A patch rich in charged and polar side chains poses a chemical problem: water already serves these groups well, so a binder must repay every interaction it displaces. The patch here belonged to the bifunctional protein GlmU from Paenibacillus, and the binder was a nanobody. Structures and outcomes alike were computed, with each effect inferred by comparing predicted interfaces, and nothing was measured.

The target sequence, possibly a single domain: MKKLQFEHYLNIEHTQAKHLFNTAYPWVVIRDLKNRFHEVVQSLGTEYNEMEKGIWVHSTAKIDKTVNIVGPCIVGANAHLRHCAYIRENVIIGSDAVVGNSTELKNAILFDKVQAPHFNYVGDSIMGYKSHMGAGAILSNMKSNKTEVSIKLSPEETIATGLMKFGAIVGDEVEIGCNAVVNPGTIIGRGSMIYPLSNPRGVIPEGVIYKQDGTKVPIRKED

The starting nanobody: QVQLQESGGGLVQAGGSLRLSCTASGRTSSIGSVGWFRQAPGKDREFVAAINWDFDVSDNAGSVKGRFTISRDNAKNTVYLQMNSLKPEDTAVYYCAADEYYTLDPNFEYDYWGQGTQVTVSS

Co-folded model of the target and the binder:
């Protein structure tokens, strides 16, 4: 369980929501986000304007006129919300983040410099600093059998979240390949790369390539 | 697709007031924000103020806060810059600009620009 503490995955200095991380496990932050959203709003600086009730937008953000924001929502400095993005409830979008064409967000924290640029779904999830979703990638947040989401440590060991809906914890600098479908309750270690068209589940170590067959190999740096 | 026309410039004494108008035509339904910029001789163009077209949210550059007010009249497709307590340093060509995005960013690169109107503030 100590290996699943948020410090192993997320640099909280890169989110407006850093004070919500007064609990060890990151899925608890998602569980409580609706009820604690107002705490993040109270911490915002004067550069944020309430564009509509519950929708707080930094003066430097860029929001395409076709974007639909339901809220509550926070949009950070220099964030770029593009054509037909759909922003539902309880969404925090970090500084310099890109939420692109037809991407849908719900009950989610996107850290600074996150990119979900093309037809993505991010529900009940945390995306860490500088993480990126390839086109069409999805963070699935509900099991087909409609049971509570668990985190699989091994075939024999699971952790109960108590949540009917929970997507993923995407560690800092993770790259998710195009059209990957990340299963509910997946936790992805820092700097890992998920191959296109794969369907990862469970806890993925930091610094690995996750291949379509579930094989994990260390990322090799080139000179 | 969007055309902008400034008006209301002219010569005014220091301490005086002017109201600039920026009237939009063409595909005005695509406008998300309007900004005012100015350029003095030999200087770079600088941000003055911006307003969202559909939401009454605006911001001003620090150098003009308390003196300039940006506002809009959507029925006339017009954005105004009310300039009070004018100083000789406010002498410049004033441009309005428009873009499809909602933004108040002073560094945003707007797509549509007017031809500009001269404001001269005598000492």
């Amino acid at each position: 369980m100590k290996k699943l503490q948020f410090e192993h995955y997320l640099n909280i200095e890169h989110t407006q929501a850093k004070h919500l991380f007064n609990t060890a496990y990151p899925w608890v932050v998602i569980r409580d986000l609706k009820n604690r959203f107002h705490e993040v709003v109270q911490s915002l600086g004067t550069e944020y304007n309430e564009m509509e009730k519950g929708i707080w937008v930094h003066s430097t953000a860029k929001i395409d006129k076709t974007v639909n924001i339901v809220g509550p929502c926070i949009v950070g400095a220099n964030a770029h919300l593009r054509h037909c993005a759909y922003i539902r409830e309880n969404v925090i979008i970090g500084s310099d983040a890109v939420v692109g064409n037809s991407t849908e967000l719900k009950n989610a924290i996107l850290f600074d410099k996150v990119q979900a640029p093309h037809f993505n779904y991010v529900g009940d999830s945390i995306m860490g600093y500088k993480s990126h979703m390839g086109a069409g990638a999805i963070l699935s947040n509900m099991k087909s059998n409609k049971t509570e989401v668990s985190i699989k440590l091994s075939p024999e060991e699971t952790i109960a979240t108590g949540l009917m809906k929970f997507g993923a914890i995407v560690g800092d600098e993770v790259e998710i390949g195009c059209n990957a479908v990340v299963n509910p309750g997946t936790i992805i270690g820092r700097g890992s790369m998920i191959y296109p068209l794969s369907n990862p589940r469970g806890v993925i170590p930091e610094g690995v390539i996750y291949k379509q067959d579930g094989t994990k190999v260390p990322i090799r740096k080139e000179d | 697709q969007v055309q902008l026309q400034e008006s209301g410039g002219g010569l005014v004494q220091a301490g005086g007031s002017l109201r600039l108008s920026c009237t939009a035509s063409g595909r005005t339904s695509s406008i998300g924000s309007v900004g005012w910029f100015r350029q003095a001789p030999g200087k770079d163009r600088e941000f003055v103020a911006a307003i969202n077209w559909d939401f009454d949210v605006s911001d001003n550059a620090g150098s003009v806060k308390g003196r300039f007010t940006i506002s809009r009249d959507n029925a006339k497709n017009t954005v105004y810059l009310q300039m009070n307590s004018l100083k000789p340093e406010d002498t410049a060509v004033y441009y309005c600009a428009a873009d499809e995005y909602y933004t108040l960013d002073p560094n945003f690169e707007y797509d549509y620009w007017g031809q500009g109107t001269q404001v001269t503030v005598s000492s």

Numbering runs sequentially along each chain, without an antibody scheme. The binder's CDR3 loop lay along the target's Ser59 to Lys65, CDR1 met Lys65, and CDR2 reached Asn49, Met51, Glu52 and Lys65. Each round edited the incumbent, the best design so far. Below, edited residues are always the binder's, and the residues they touched are the target's.

The first round put threonine in place of Tyr101 and phenylalanine in place of Asp105. Tyr101 had lain against Lys62, Ile63, Asp64 and His80, hydrogen-bonding to the histidine, while Asp105 had a backbone bond to Ser59, contact with Thr60 and a salt bridge to Lys62. Predicted binding was greatly diminished. No reliable pose emerged, perhaps because a broad ring and a charge pair vanished together.

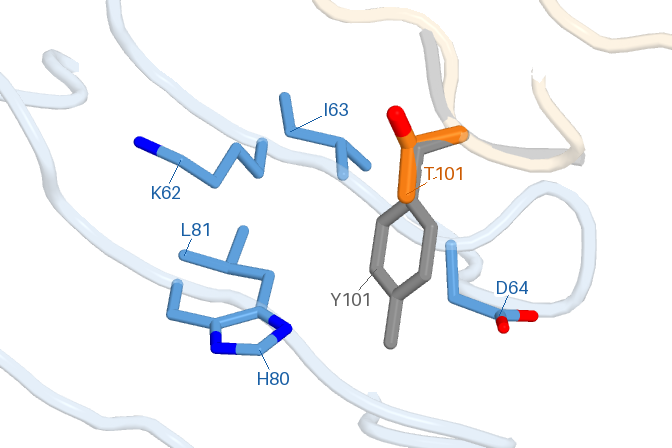
Threonine in place of Tyr101, overlaid on the earlier pose near Lys62 and His80, with the old side chain gray, the new one orange and target residues blue. Here and below, any dashes link polar atoms that lie close in one sampled model; the text follows the consensus of the predictions, so the two can differ.

Next came tyrosine in place of Phe55, glycine in place of Val57 and asparagine in place of Thr103. The originals had touched Met51 and Glu52, Asn49, and Ala61 and Lys62, respectively. Against the incumbent, the variant was predicted to be far weaker. It could not be placed with confidence, and no single edit could be blamed.

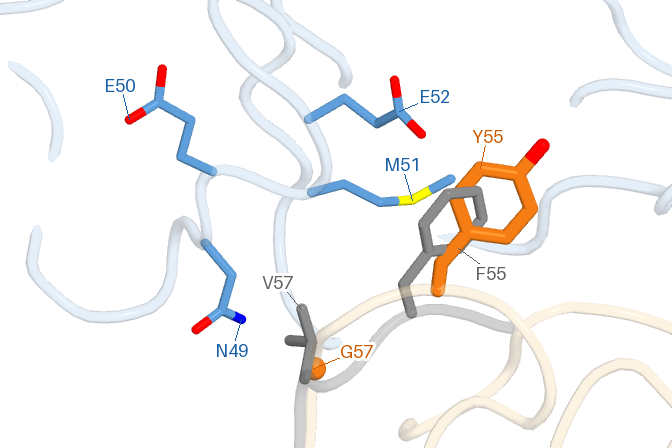
Tyrosine at 55 and glycine at 57, overlaid near the target's Asn49, Met51 and Glu52.

Glycine in place of Ile31 accompanied threonine in place of Leu104. Their backbones had bonded to Lys65 and Ser59, respectively, with the leucine also resting on Ser59. With these edits, the binder was expected to bind much less tightly. Its position became uncertain; backbone bonds may depend on side chains that keep a loop in shape.

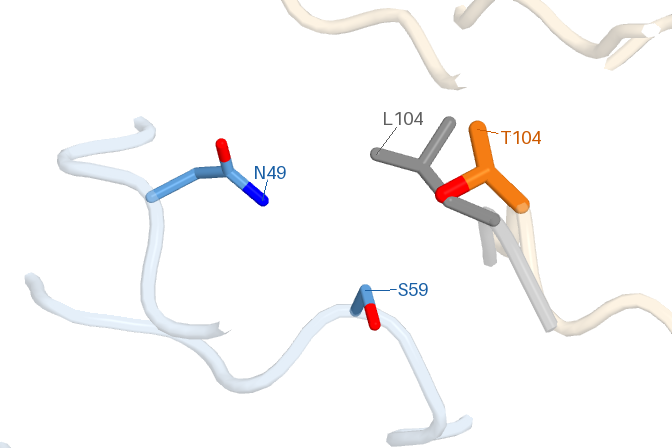
Threonine at 104, overlaid near the target's Asn49 and Ser59.

The fourth round tried leucine in place of Asn52, which had no steady contact, and phenylalanine in place of Tyr101, the hydrogen-bond partner of His80. The modelled hold on the target was tighter, and this became the incumbent. Leu52 settled against Met51, although the binder's Tyr102 lost that contact, and Phe101 kept its packing without the hydrogen bond. Covering a greasy methionine plausibly helped, but the edits were not separated.

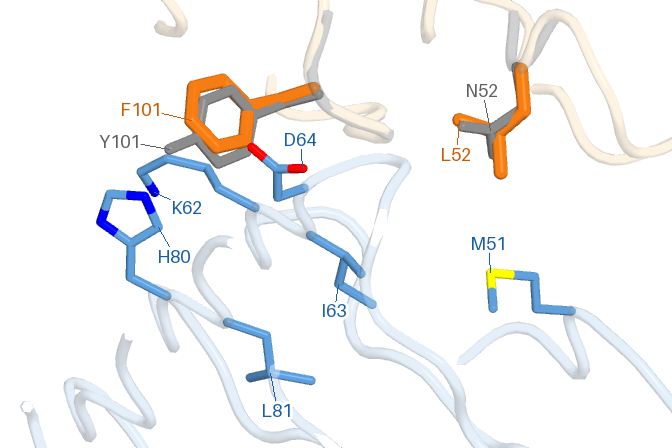
Leucine at 52 and phenylalanine at 101, with the target's Met51, Lys62 and His80.

Tyrosine in place of Leu52 then altered that Met51 contact alone. Predicted affinity went up, and the edit was kept. Tyr52 lay against Met51, and the binder's Tyr102 regained its contact there. Aromatic faces pair well with methionine sulfur, which may explain the gain.

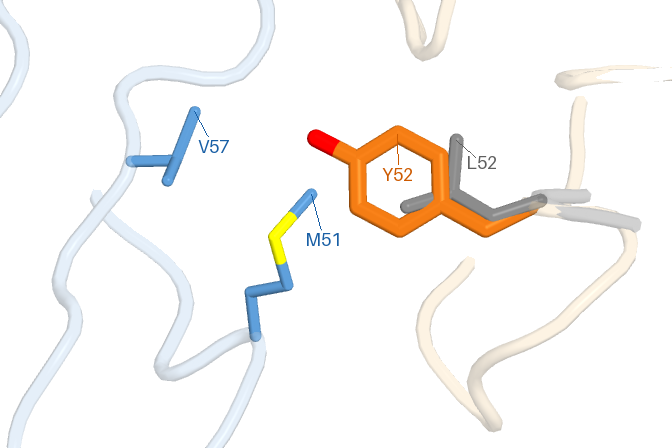
Tyrosine at 52, with the target's Met51 and Val57.

The following round combined tyrosine in place of Val57, leucine in place of Thr103 and serine in place of Asp105. Val57 had touched Asn49, Thr103 had bonded to Ala61's backbone, and Asp105 had met Ser59 and Thr60, by now without its salt bridge. The edits seemed to hurt predicted binding badly. No dependable structure resulted, though leucine's lack of a hydrogen-bonding hydroxyl was one possible cause.

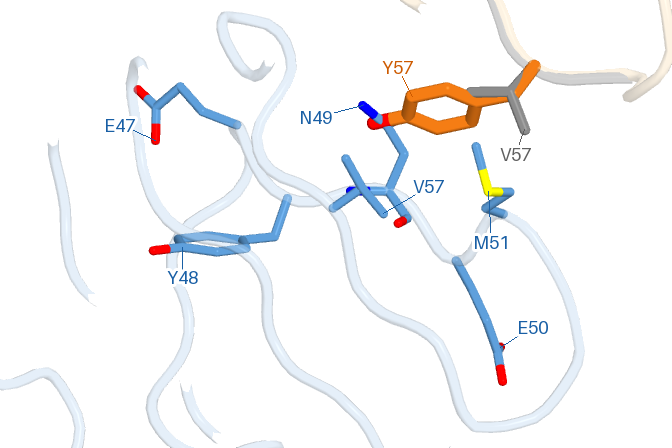
Tyrosine at 57, overlaid near the target's Asn49 and Met51.

Round seven put isoleucine in place of Gly32, which grazed Lys65, phenylalanine in place of Tyr52, which touched Met51, and serine in place of Phe101, which spanned Lys62 to Asp64 and His80. Computed binding was sharply diminished. The pose was unresolved. As in the first round, position 101 had lost its ring, a suggestive pattern confounded by the other edits.

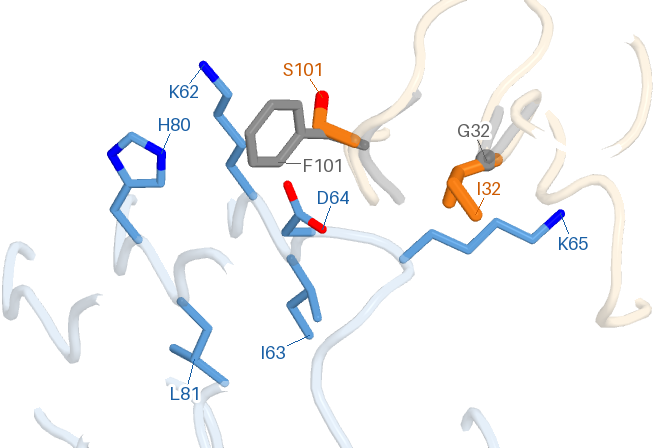
Serine at 101 and isoleucine at 32, overlaid near the target's Lys62, Lys65 and His80.

Arginine in place of Glu100 reversed the charge of a residue that only brushed Lys65. Compared with the incumbent, predicted binding was far weaker. With no trustworthy pose, the contacts offered no explanation.

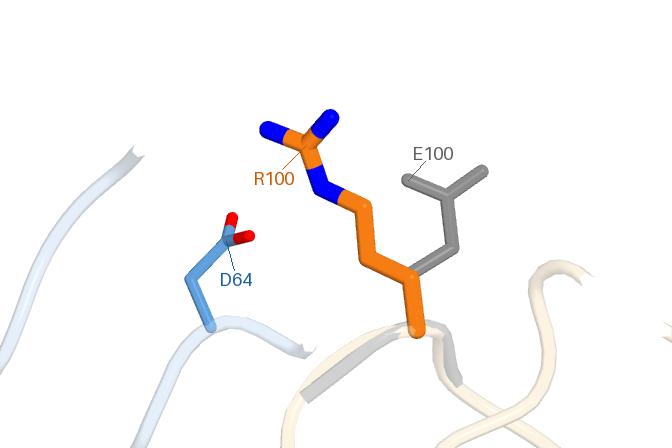
Arginine at 100, overlaid near the target's Asp64.

Tyrosine in place of Asp105 changed the residue lying against Ser59 and Thr60. With it, the binder was expected to bind far less tightly. The complex could not be modelled confidently, possibly because a bulky ring suited this close backbone approach poorly.

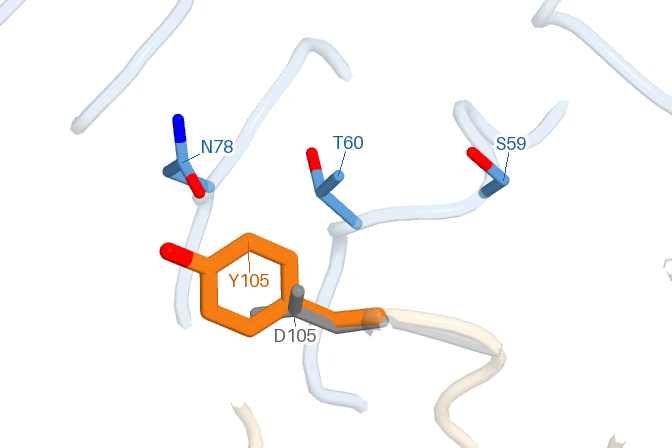
Tyrosine at 105, overlaid near the target's Ser59, Thr60 and Asn78.

The tenth round tried tryptophan in place of Phe55, the ring on Met51 and Glu52. The predicted hold was looser. Tryptophan touched the same residues, so its extra bulk apparently bought nothing and may have fitted less comfortably.

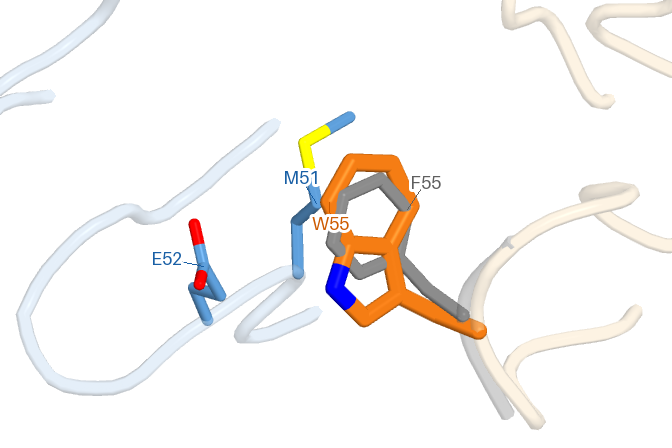
Tryptophan at 55, with the target's Met51 and Glu52.

Arginine in place of Glu100, at the edge of Lys65, was then paired with asparagine in place of Asp105, beside Ser59 and Thr60. Predicted affinity rose, and the pair joined the incumbent. Arg100 formed a salt bridge with Asp64 and a backbone bond with Lys65, while Asn105 kept aspartate's contacts. Since arginine alone had fared badly, its effect evidently depended on context, for reasons the contacts did not reveal.

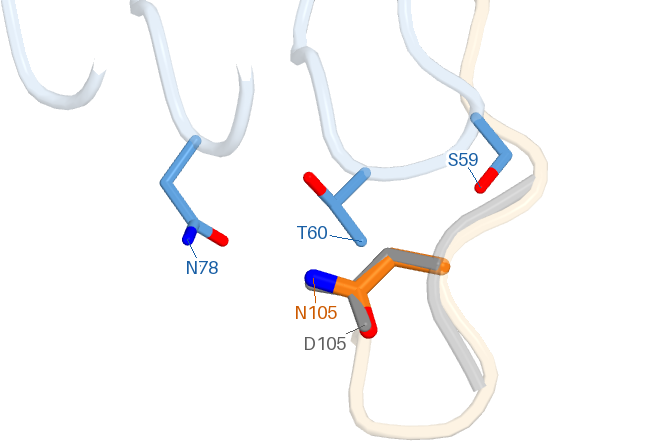
Asparagine at 105, with the target's Ser59, Thr60 and Asn78.

Tryptophan in place of Tyr52 and isoleucine in place of Phe55 changed two rings touching Met51, the latter also touching Glu52. The pair seemed to hurt modelled binding greatly. Trp52 additionally reached the target's Val57 and the binder's Thr103 met Lys62, but Ile55 missed Glu52 and the binder's Tyr102 stopped packing against Ile63. Reshaping this cluster may have disturbed the neighbouring CDR3.

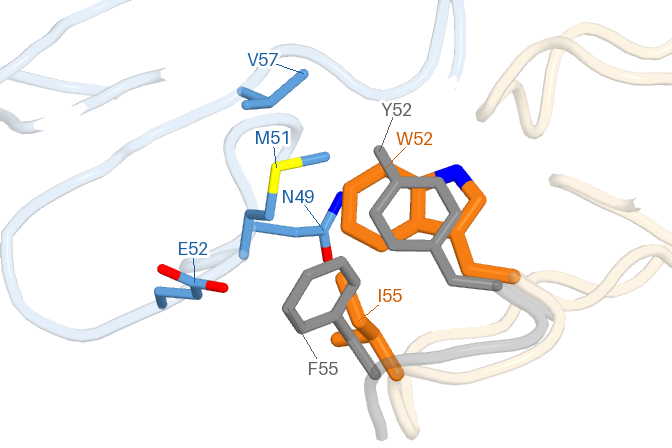
Tryptophan at 52 and isoleucine at 55, with the target's Met51, Glu52 and Val57.

Next were glutamine in place of Ser29, whose backbone bonded to Lys65, and asparagine in place of Tyr102, which touched Met51, Ile63 and Lys65 and shared a backbone bond with Ile63. Predicted binding was severely diminished. No convincing pose remained, and losing the ring across that nonpolar surface was the likelier, though unproven, cause.

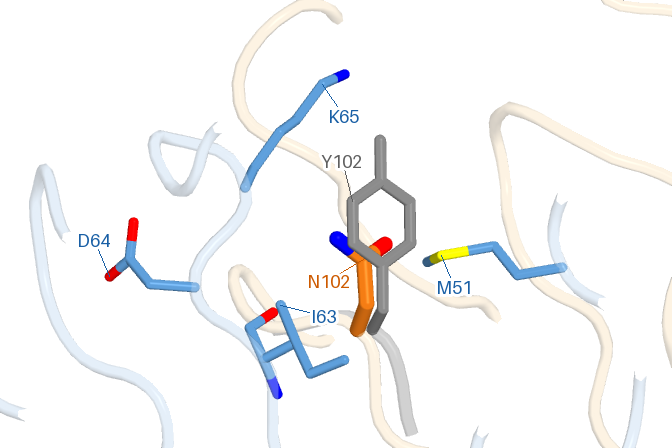
Asparagine at 102, overlaid near the target's Met51, Ile63 and Lys65.

Round fourteen put leucine in place of Ile31, phenylalanine in place of Gly32 and tyrosine in place of Phe101. The first two had met Lys65, and Phe101 now covered only Lys62 to Asp64. Against the incumbent, this was computed to be much weaker. Its placement was uncertain. Tyr101 had been tolerated at the start, so suspicion fell on CDR1, perhaps on crowding at position 32.

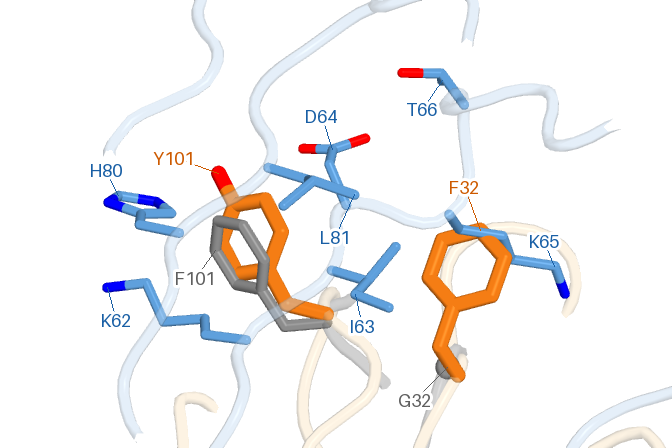
Tyrosine at 101 and phenylalanine at 32, overlaid near the target's Lys62, Lys65 and His80.

Then came arginine in place of Ser30, which skimmed Lys65, lysine in place of Arg100, which held Asp64 and Lys65, and leucine in place of Phe108, which touched Lys62. The binder was expected to bind about as tightly, so the incumbent stayed. Arg30 and Lys100 merely grazed Lys65, Leu108 still touched Lys62, and the binder's Thr103 gained contact there. The lost Asp64 salt bridge was apparently dispensable or compensated.

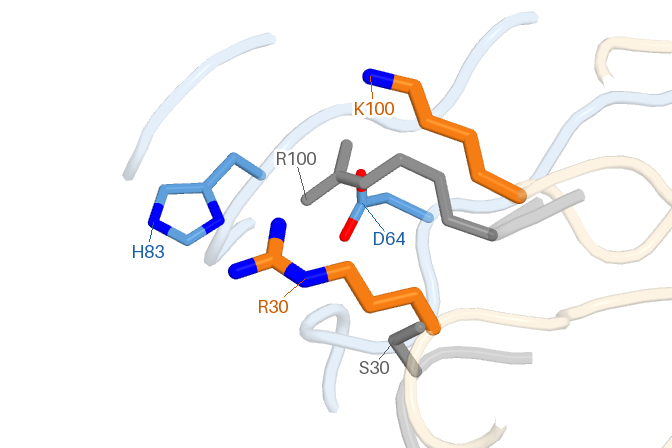
Lysine at 100 and arginine at 30, with the target's Asp64 and His83.

Another round combined valine in place of Ile31, histidine in place of Phe55 and isoleucine in place of Phe108. The originals had met Lys65, Met51 and Glu52, and Lys62, respectively. The predicted hold was far looser. No firm pose was found; a more polar ring may have suited Met51 poorly, but the other edits could equally have mattered.

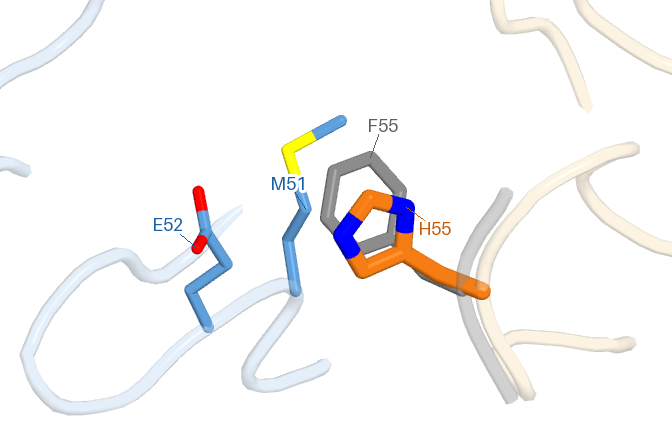
Histidine at 55, overlaid near the target's Met51 and Glu52.

Round seventeen tried alanine in place of Gly32, at the fringe of Lys65, tyrosine in place of Phe101, on Lys62 to Asp64, and aspartate in place of Asn105, against Ser59 and Thr60. Predicted affinity went up, making this the incumbent. Ala32 rested against Lys65, Tyr101 recovered its hydrogen bond to His80, and Asp105 bridged to Lys62 again. Each was a plausible contributor, but none was isolated.

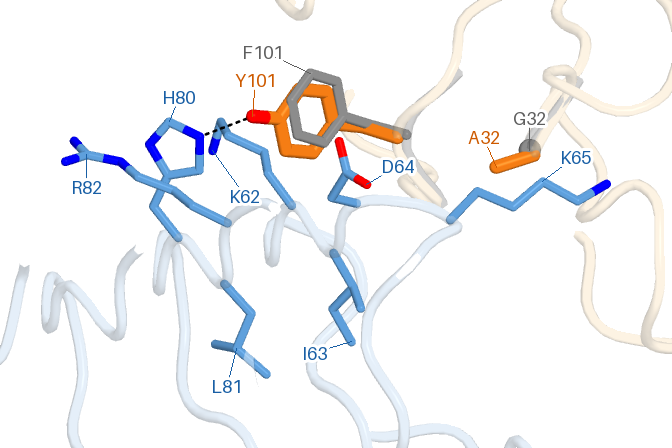
Tyrosine at 101 and alanine at 32, with the target's Lys62, Lys65 and His80.

That design was the best overall, with a confidently modelled interface and far better predicted binding than the start, from which it differed only by Ala32, Tyr52 and Arg100.

Its sequence: QVQLQESGGGLVQAGGSLRLSCTASGRTSSIASVGWFRQAPGKDREFVAAIYWDFDVSDNAGSVKGRFTISRDNAKNTVYLQMNSLKPEDTAVYYCAADRYYTLDPNFEYDYWGQGTQVTVSS

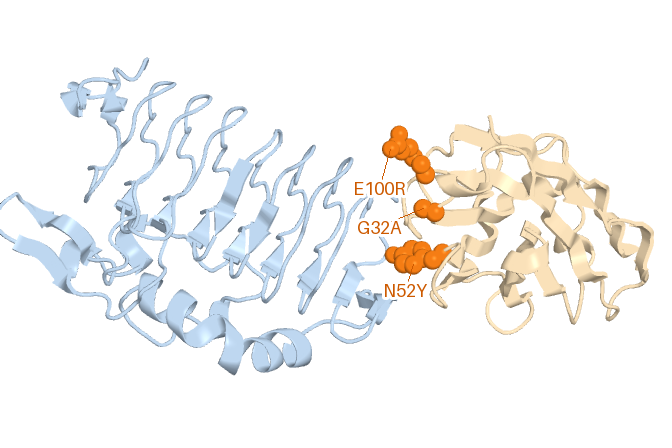
The final complex, with the target pale blue, the binder pale orange and side chains differing from the start as orange spheres.

The predictions favored a binder whose CDR3 paired its backbone with the target's Ser59, Ile63 and Lys65, while CDR1 and the binder's Asp54 also held Lys65. Around the target's Met51 they favored aromatic rings, namely the binder's Tyr52, Phe55 and Tyr102, with another ring at 101 across Lys62 to Asp64. The best design also used aspartate or, earlier, asparagine at 105, threonine at 103, a small residue at 32, and arginine at 100 facing Asp64, although that arginine's value depended on context. The clearest things to avoid were tyrosine at 105 and tryptophan at 55. Removing the rings at 101 or 102 and adding bulk at 32 also looked unfavorable, but only ever in company with other edits.